# Designing a minibinder against a Bacillota restriction endonuclease

The target is a restriction endonuclease from Bacillota, possibly a single domain of it.

Target sequence: MSGDYGIDVIARRKGLTIGIQAKRYSDKVPNKAVQEVIAGIAYYKLDQGLVITNNYFTKQAQNQAKGTNVLLWDRDMLQQKLHEMYGNIENY

Starting binder, a 79-residue minibinder: MYVVEMSGEFVLVMLALILKVLAPPGEYPPEAERFRKKLKKMLKKETDPEKRQEILVALAILDAHEEEAKEEAKAAAKQ

Co-folded model of the target and the binder:
Amino acid sequence: MSGDYGIDVIARRKGLTIGIQAKRYSDKVPNKAVQEVIAGIAYYKLDQGLVITNNYFTKQAQNQAKGTNVLLWDRDMLQQKLHEMYGNIENY
Amino acid sequence: MYVVEMSGEFVLVMLALILKVLAPPGEYPPEAERFRKKLKKMLKKETDPEKRQEILVALAILDAHEEEAKEEAKAAAKQ
């Protein structure tokens, strides 16, 4: 369906590749979104996947990600990461 | 879709993505505009090609976010 499998960024760090899906959802993120990233990892031959969202994941989505190389960052995690990253990008 | 090579933590790109995801639909928040201005200042001083690439990709993400927010606001107004 999608040519990019929902992946917005492919980043390489220390020889490892990670595919990142960054989507806003009005409801909890379903397992289908995780399935899309899993397919993208296989297609692009990436080492890891990451789904970030302003919402929360369904239990089914969490279960889908278990045993895979896909990480899930929900709204709480994003807010925590935002604070950490702003601390690293300093001063005016 | 963007592809970046990074020598360290890809903090700037991740921050741009997180700002986009946390922003309400149709809004380009002041935090994103402040970050864009900081990135432009950083770009003027940065000479390392990999760090420059990260800054440029982060700016591209912020620009795309602003355009998407405009389209979302336009669509909402048509209701």

Everything below, structures and outcomes alike, is computed by a structure prediction model rather than measured, and real binding may differ.

## 1. M6F, L15M and A64E

Problem: Where does a candidate with M6F, L15M and A64E stand relative to the starting design in predicted binding? Binder Met6, on the first strand, pairs backbone to backbone with target Arg12. Leu15, on the first helix, packs against target Leu82, Met85 and Ile89. Ala64, on the third helix, has no steady target contact.

Solution: Ahead of it, by prediction, so all three substitutions carry forward as the current lead. Phe6 keeps the backbone pairing and adds side-chain packing on target Ala11, Arg12 and Arg13. Met15 keeps its old neighbors and adds Tyr86, while Glu64 still has no steady contact. The added nonpolar contact at 6 and 15 may help, but the three changes are not separated.

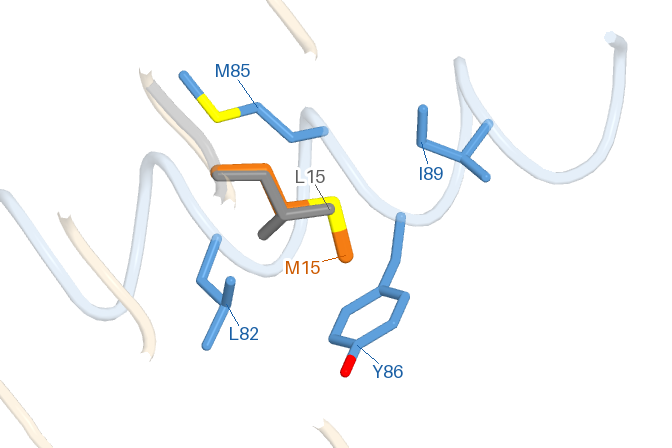
Close-up of L15M with target Leu82, Met85, Tyr86 and Ile89; the old side chain is gray, the new one orange and the target's residues blue. Throughout, dashed lines are the polar contacts of just the one model drawn; the discussion ignores those that don't recur across predictions.

## 2. M15E

Problem: Should M15E be prioritized when choosing which binders to make? Met15 of the binder lies across target Leu82, Met85, Tyr86 and Ile89.

Solution: There is no particular reason to; predicted binding is about unchanged, and the current lead stays. Glu15 gives up the contacts with Leu82, Met85 and Ile89 but hydrogen-bonds to target Tyr86 while still packing on it. That polar contact may offset the lost nonpolar packing, which would make this position more tolerant than its greasy neighbors suggest.

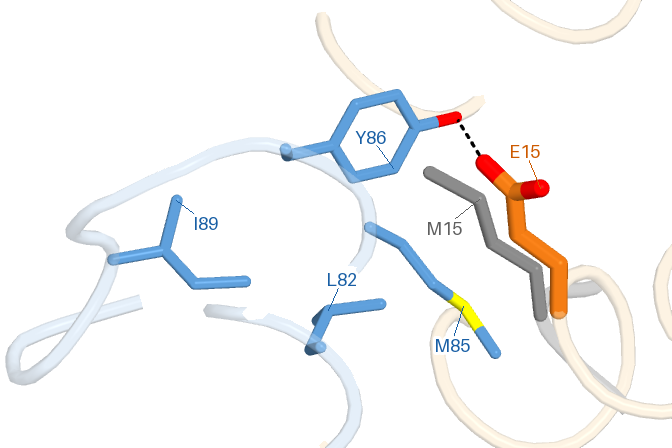
Close-up of M15E with target Leu82, Met85, Tyr86 and Ile89.

## 3. F10M

Problem: Does F10M favor or disfavor binding to the target? Phe10 sits in the binder loop just before the first helix, packed on target Val9, Ala11 and Ile20.

Solution: Neither, according to the prediction, and the current lead is kept. Met10 holds only the Ala11 contact. Since methionine is also nonpolar, it probably still suits this patch, even with fewer neighbors.

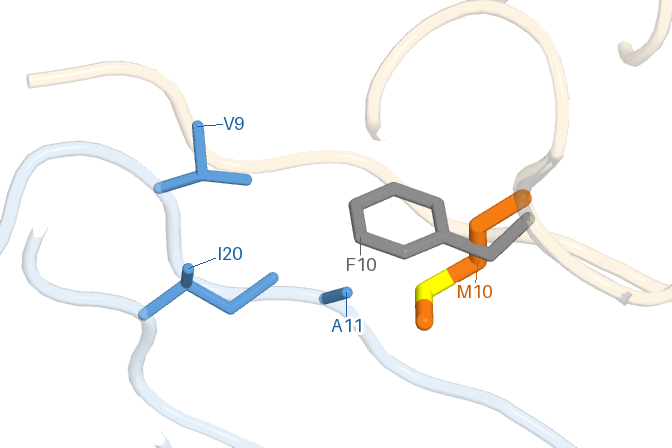
Close-up of F10M with target Val9, Ala11 and Ile20.

## 4. F10N

Problem: Relative to the current lead, would F10N be expected to raise or lower binding? The residue replaced is again Phe10, with its packing on target Val9, Ala11 and Ile20.

Solution: Lower it, most likely, so the substitution is dropped. Asn10 makes only marginal contact with target Ala11 and Arg13. Elsewhere, binder Val4 gains packing on Ala11 and Glu9 gains a salt bridge with Arg13, yet the prediction still falls. A small polar side chain is likely a poor replacement for nonpolar surface here.

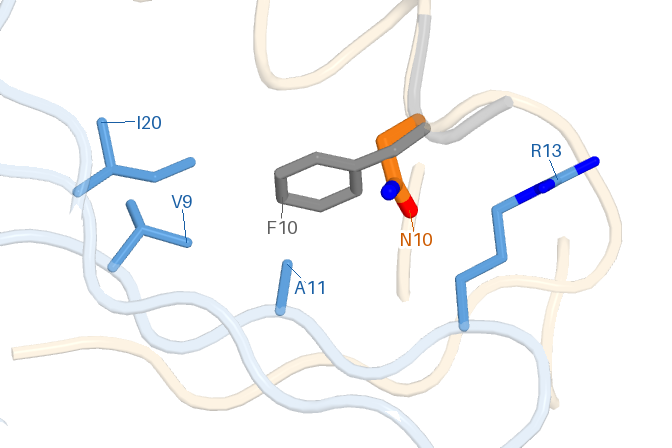
Close-up of F10N with target Val9, Ala11, Arg13 and Ile20.

## 5. K51R

Problem: Does K51R make this a better binder? Lys51 is on the binder's third helix and has no steady contact with the target.

Solution: No, it is predicted to be no different, and the current lead stands. Arg51 also lacks a steady target contact. The swap keeps the positive charge at a position that does little at the interface, which is probably why so little changes.

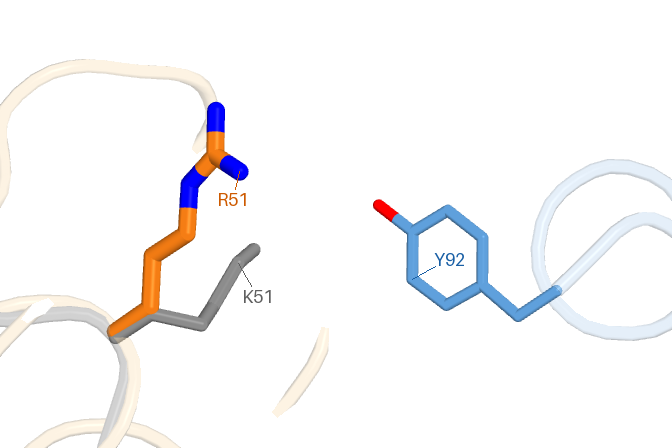
Close-up of K51R with target Tyr92, the nearest residue drawn.

## 6. F10Y, A23V and K51R

Problem: Where does the candidate combining F10Y, A23V and K51R stand against the current lead? Phe10 packs on target Val9, Ala11 and Ile20; Ala23, in the loop after the first helix, grazes target Arg24; Lys51 has no steady contact.

Solution: Behind it, by prediction, and none of the three is kept. Tyr10 packs on target Ala11, Arg13 and Ile18, losing Val9 and Ile20. Val23 and Arg51 make only slight contacts. K51R alone left the prediction level, so suspicion falls on F10Y, A23V or the combination. Tyrosine's added hydroxyl may suit the nonpolar patch less well, but this candidate cannot prove it.

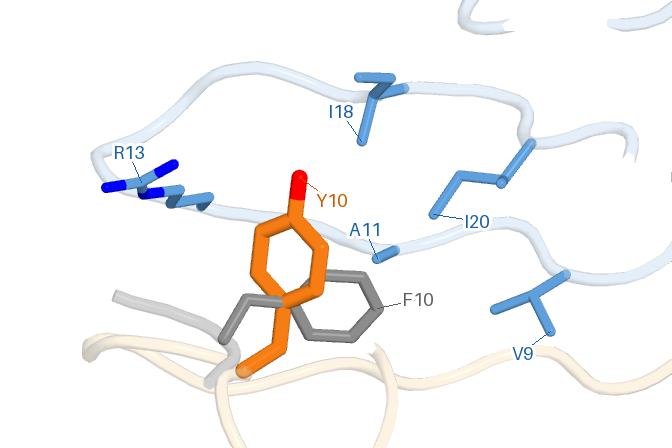
Close-up of F10Y with target Val9, Ala11, Arg13, Ile18 and Ile20.

## 7. K74E

Problem: Is K74E worth prioritizing among binders to make? Lys74 lies on the third helix, without a steady target contact.

Solution: There is no particular reason to; predicted binding is about the same and the current lead remains. Glu74 reverses the charge but makes no steady contact either. Distance from the target is the likely explanation.

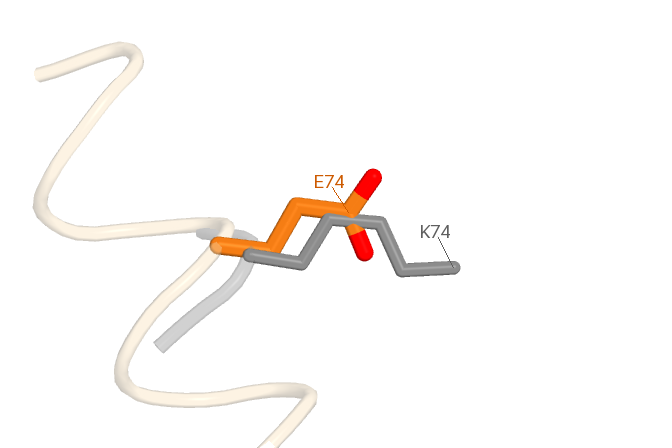
Close-up of K74E, where no target residue is close enough to be drawn.

## 8. I18L

Problem: Does I18L favor or disfavor binding? Ile18 is on the first helix, packed on target Leu78, Leu82 and Met85.

Solution: It strongly disfavors binding in the prediction, and Ile18 stays. The model gives no trustworthy placement for this candidate, so there are no new contacts to interpret. Leucine matches isoleucine in size and polarity but branches at a different point, so side-chain shape may matter here; the contacts cannot confirm it.

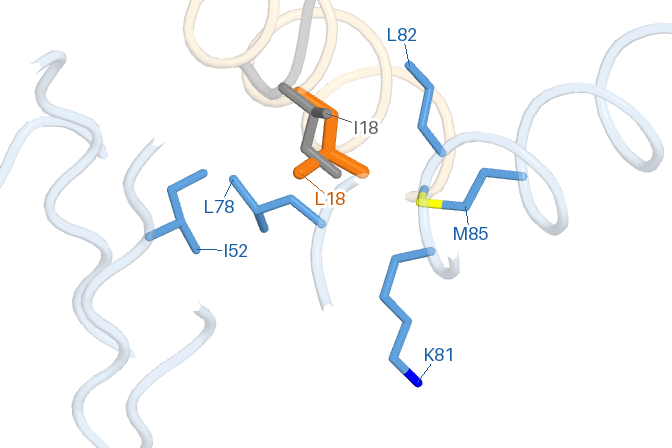
Close-up of I18L with target Ile52, Leu78, Lys81, Leu82 and Met85.

## 9. V3I, L19V and K38P

Problem: Would V3I, L19V and K38P together be expected to raise or lower binding relative to the current lead? Val3, on the first strand, packs on target Ile10. Leu19, on the first helix, packs on target Leu82. Lys38, on the second helix, lightly touches target Ile89 and Glu90.

Solution: Lower it, most likely, so the current lead is unchanged. Ile3 retains the Ile10 contact, Val19 only grazes Leu82, and Pro38 loses steady contact altogether. Proline also tends to disrupt helices, a possible contributor, but the trio does not reveal which substitution is responsible.

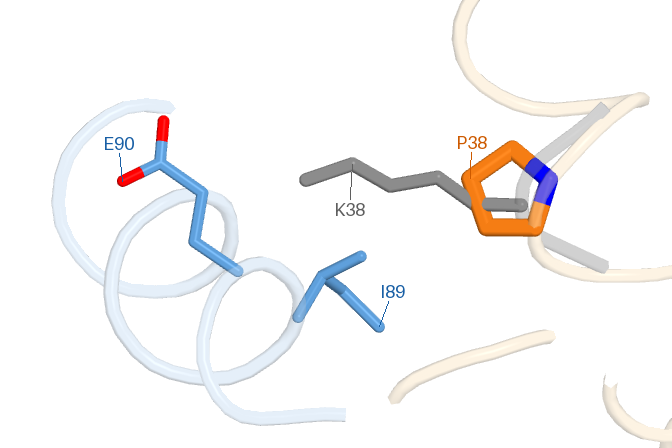
Close-up of K38P with target Ile89 and Glu90.

## 10. V3F, V21E and R34L

Problem: Does combining V3F, V21E and R34L make a better binder? Val3 packs on target Ile10. Val21, on the first helix, packs on target Ala22, Ile52, Thr53, Asn54 and Leu78. Arg34, on the second helix, has no steady target contact.

Solution: No, a worse one by prediction, and the set is discarded. Phe3 packs on target Ile10 and Arg12, and Leu34 reaches Tyr92. Glu21 hydrogen-bonds to the backbone of Asn54 but loses its packing on Ala22 and Ile52. Placing a charge beside those nonpolar residues may be costly, though the effect is not isolated. Binder Glu72 also loses its salt bridge with target Arg24.

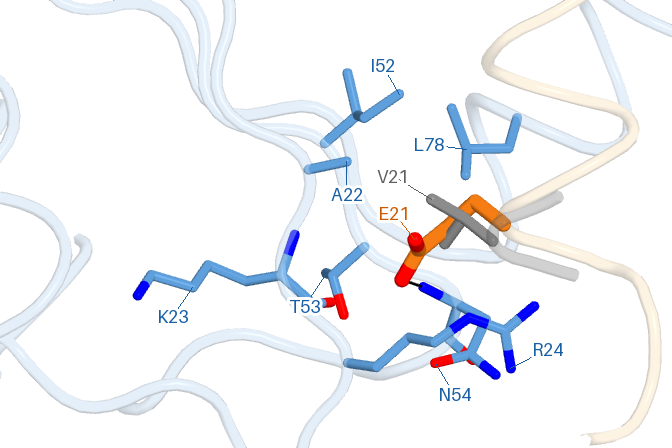
Close-up of V21E with target Ala22, Lys23, Arg24, Ile52, Thr53, Asn54 and Leu78.

## 11. F10I, E31Y and K51N

Problem: How does a candidate carrying F10I, E31Y and K51N compare with the current lead? Phe10 packs on target Val9, Ala11 and Ile20; Glu31, on the second helix, skims target Tyr86; Lys51 has no steady contact.

Solution: About level in predicted binding, so nothing is carried forward. Ile10 keeps Ala11 alone, Tyr31 still only skims Tyr86, and Asn51 remains without steady contact. The result is compatible with nonpolar side chains being accepted at position 10, although other changes came with it.

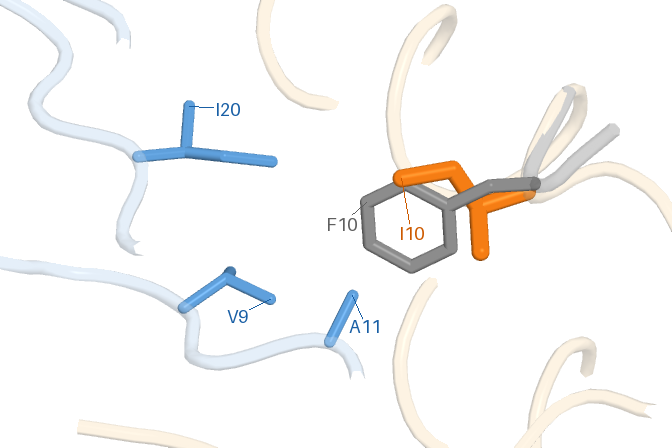
Close-up of F10I with target Val9, Ala11 and Ile20.

## 12. V21S

Problem: Should V21S be a priority? Val21 packs on target Ala22, Ile52, Thr53, Asn54 and Leu78.

Solution: No; predicted binding falls, and valine is retained. Ser21 packs only on Ile52. Binder Lys20 gains a salt bridge with target Asp8, but Leu19 and Leu22 each lose a contact. Serine is smaller and more polar than valine, so it probably fills this mostly nonpolar site less well.

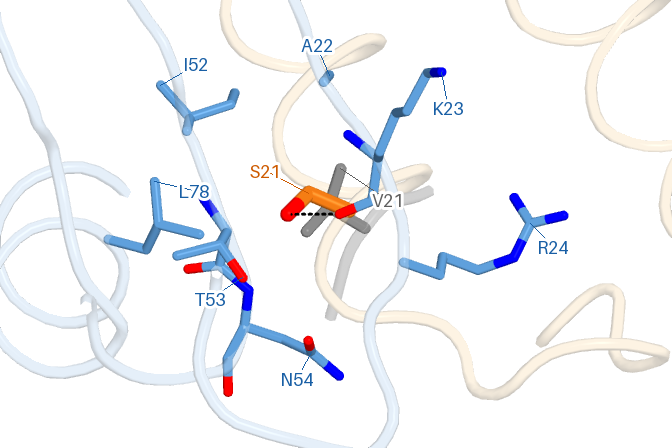
Close-up of V21S with target Ala22, Lys23, Arg24, Ile52, Thr53, Asn54 and Leu78.

## 13. P25G

Problem: Does P25G favor or disfavor binding to the target? Pro25, in the loop after the first helix, brushes target Arg24.

Solution: It does neither, by prediction, and the current lead is kept. Gly25 has no steady target contact. Pro25 had little contact to lose, which probably explains the tolerance.

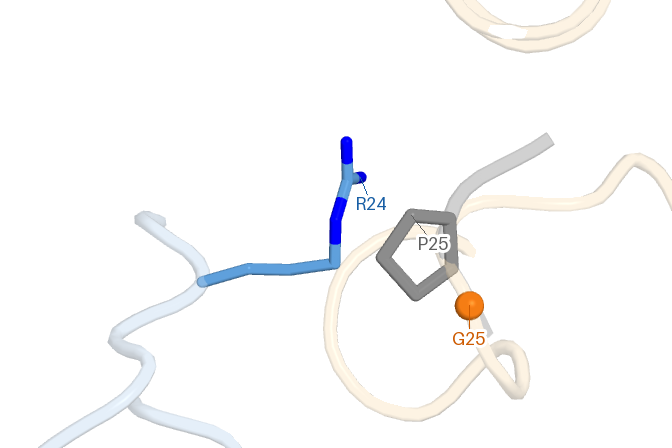
Close-up of P25G with target Arg24.

## 14. V3F

Problem: Tested alone, would V3F be expected to raise or lower binding? Val3 packs on target Ile10 from the first strand.

Solution: Neither; predicted binding is about unchanged, and valine stays in the current lead. Phe3 still packs on Ile10, so the larger aromatic ring seems tolerated without a clear benefit. This also makes V3F alone an unlikely cause of the earlier fall alongside V21E and R34L.

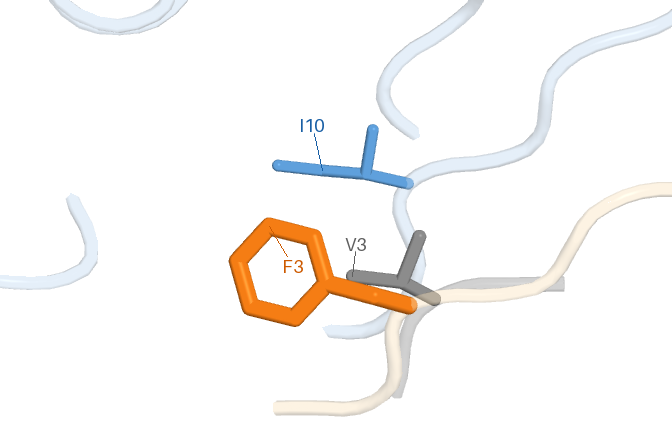
Close-up of V3F with target Ile10.

## 15. E5Q, L22G and K38Y

Problem: Is the binder improved by E5Q, L22G and K38Y? Glu5, on the first strand, packs on and forms a salt bridge with target Arg12. Leu22, near the end of the first helix, packs on target Asn54, Arg75, Leu78 and Gln79. Lys38 lightly touches Ile89 and Glu90.

Solution: No, it is predicted to be worse, and all three are dropped. Gln5 still packs on Arg12 without the salt bridge, Gly22 barely reaches Asn54, and Tyr38 gains packing on Ile89 and Tyr92. Losing the leucine side chain is a plausible cost, but it is not isolated from the other changes.

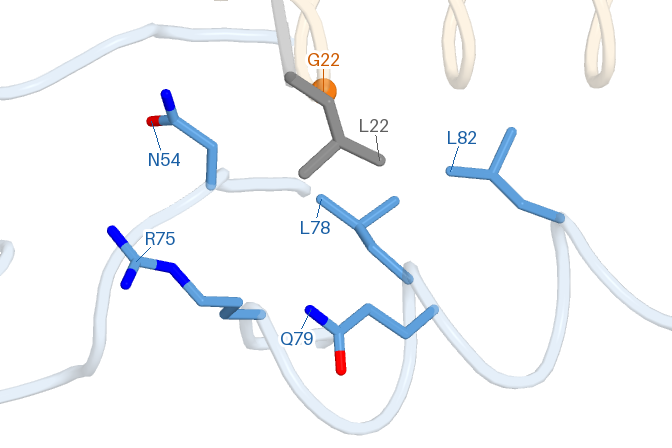
Close-up of L22G with target Asn54, Arg75, Leu78, Gln79 and Leu82.

## 16. Y2R, G8Q, K20W and V21W

Problem: Where does a candidate with Y2R, G8Q, K20W and V21W stand relative to the current lead? Tyr2 pairs through its backbone with target Asp8 and Ile10, and the backbone of Gly8 hydrogen-bonds to target Arg13. Lys20 grazes Arg24, while Val21 packs on Ala22, Ile52, Thr53, Asn54 and Leu78.

Solution: Far behind it, by prediction, so the lead is untouched. The model cannot place this candidate reliably, leaving no new contacts to explain the drop. Two bulky tryptophans may crowd the helix, but the four substitutions cannot be disentangled.

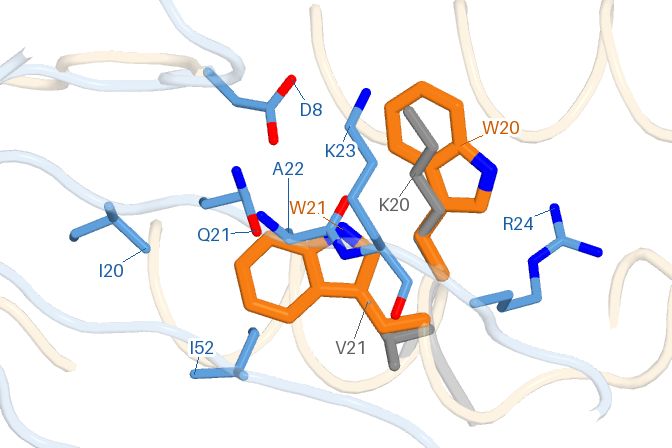
Close-up of K20W and V21W laid onto the earlier design's pose, with target Asp8, Ile20, Gln21, Ala22, Lys23, Arg24 and Ile52.

## 17. F35W

Problem: Does F35W deserve priority? Phe35, on the second helix, packs on target Ile89.

Solution: Yes; predicted binding rises, and F35W joins the current lead. Trp35 packs on the same isoleucine. Its larger aromatic surface may strengthen that contact, though the list of neighbors does not change.

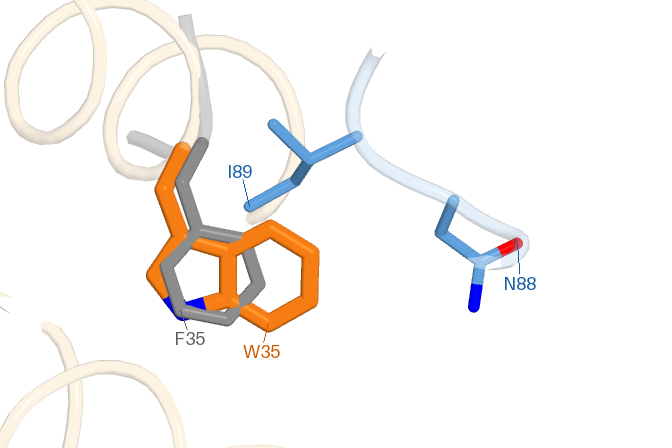
Close-up of F35W with target Asn88 and Ile89.

## 18. E5R, F10L, V11I and Y28F

Problem: Do E5R, F10L, V11I and Y28F together favor or disfavor binding? Glu5 packs on target Arg12, Phe10 on Val9, Ala11 and Ile20, and Val11, on the first helix, on Met85. Tyr28, in a loop, has no steady target contact.

Solution: They strongly favor it in the prediction, and all four enter the current lead. Arg5 only grazes Arg12, Leu10 keeps Ala11, and neither Ile11 nor Phe28 has a steady contact. Meanwhile, binder Met14 gains packing on target Leu50 and Ile52, and Val4 on Ala11. Those nonpolar gains may contribute, but the contacts do not fully explain so large a rise or assign it to one substitution.

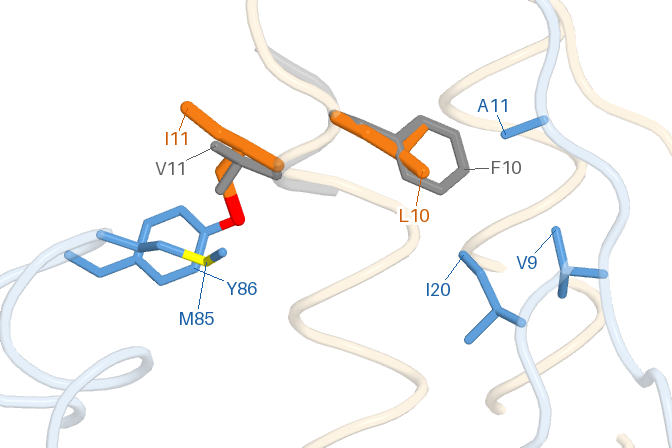
Close-up of F10L and V11I with target Val9, Ala11, Ile20, Met85 and Tyr86.

## 19. M1P, G8D, K20H and P25V

Problem: Would M1P, G8D, K20H and P25V be expected to raise or lower binding relative to the current lead? Met1 packs on target Ile7, Ile10 and Tyr44. The backbones of Gly8 and Lys20 hydrogen-bond to target Arg13 and Arg24, respectively, and Pro25 brushes Arg24.

Solution: Lower it, most likely, and by a large margin; none is kept. Pro1 adds contacts with Asp4 and Asp8, and His20 packs on target Met1 and Arg24. However, both backbone hydrogen bonds disappear, and Met14 loses Leu50 and Ile52. These losses may outweigh the gains, with no single substitution identifiable as the cause.

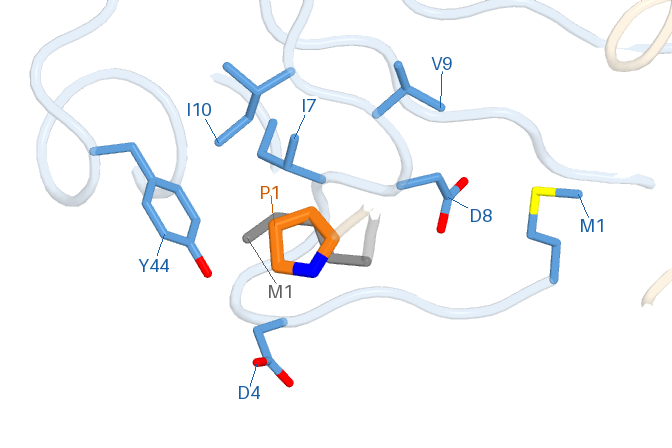
Close-up of M1P with target Met1, Asp4, Ile7, Asp8, Val9, Ile10 and Tyr44.

## The overall best design

The best predicted design is the one formed by E5R, F10L, V11I and Y28F on top of M6F, L15M, A64E and F35W. It is predicted to be far better than the starting binder.

Final binder: MYVVRFSGELILVMMALILKVLAPPGEFPPEAERWRKKLKKMLKKETDPEKRQEILVALAILDEHEEEAKEEAKAAAKQ

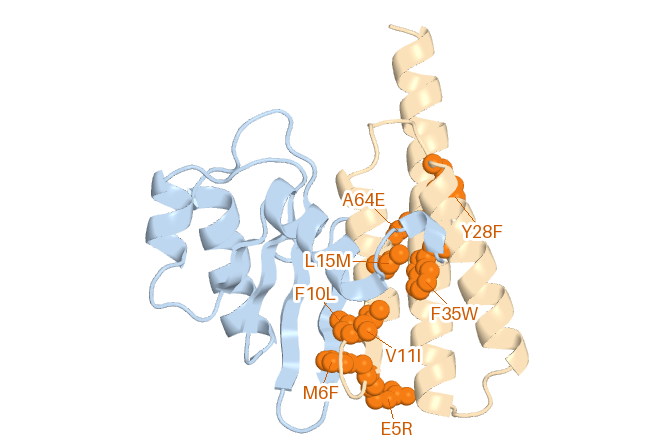
The whole final complex, with the target pale blue, the binder pale orange and side chains that differ from the start shown as orange spheres.

## What this target wants from a binder

The predictions favor a first strand that pairs with the target's backbone at Asp8, Ile10 and Arg12, followed by a helix with a nonpolar face. In the final model, Tyr2, Val4 and Phe6 supply the pairing, while Met14, Ile18, Val21 and Leu22 cover much of the nonpolar surface.

Position 18 favors isoleucine, since even leucine is predicted to be much worse. Position 21 favors a compact nonpolar residue: serine alone lowers the prediction, and glutamate and tryptophan appear only in weaker combinations. Position 10 favors nonpolar side chains and disfavors asparagine; leucine belongs to the best design, but its own contribution is unknown. Tryptophan at 35 is favored over phenylalanine.

Some positions look forgiving. Position 15 accepts methionine or glutamate, and position 3 accepts valine or phenylalanine. Single changes at 25, 51 and 74 leave the prediction about level, so they are less promising places to seek gains.

Charge near target Arg12 needs a cautious reading. Glu5 can form a salt bridge there, yet the best design carries Arg5, so that bridge does not seem essential. Changes at Gly8 and Lys20 occur only in much weaker combinations, making their backbone contacts sensible to preserve, though not proven critical. The predictions favor keeping the first helix nonpolar where it meets the target, and avoiding polar replacements at 10 and 21.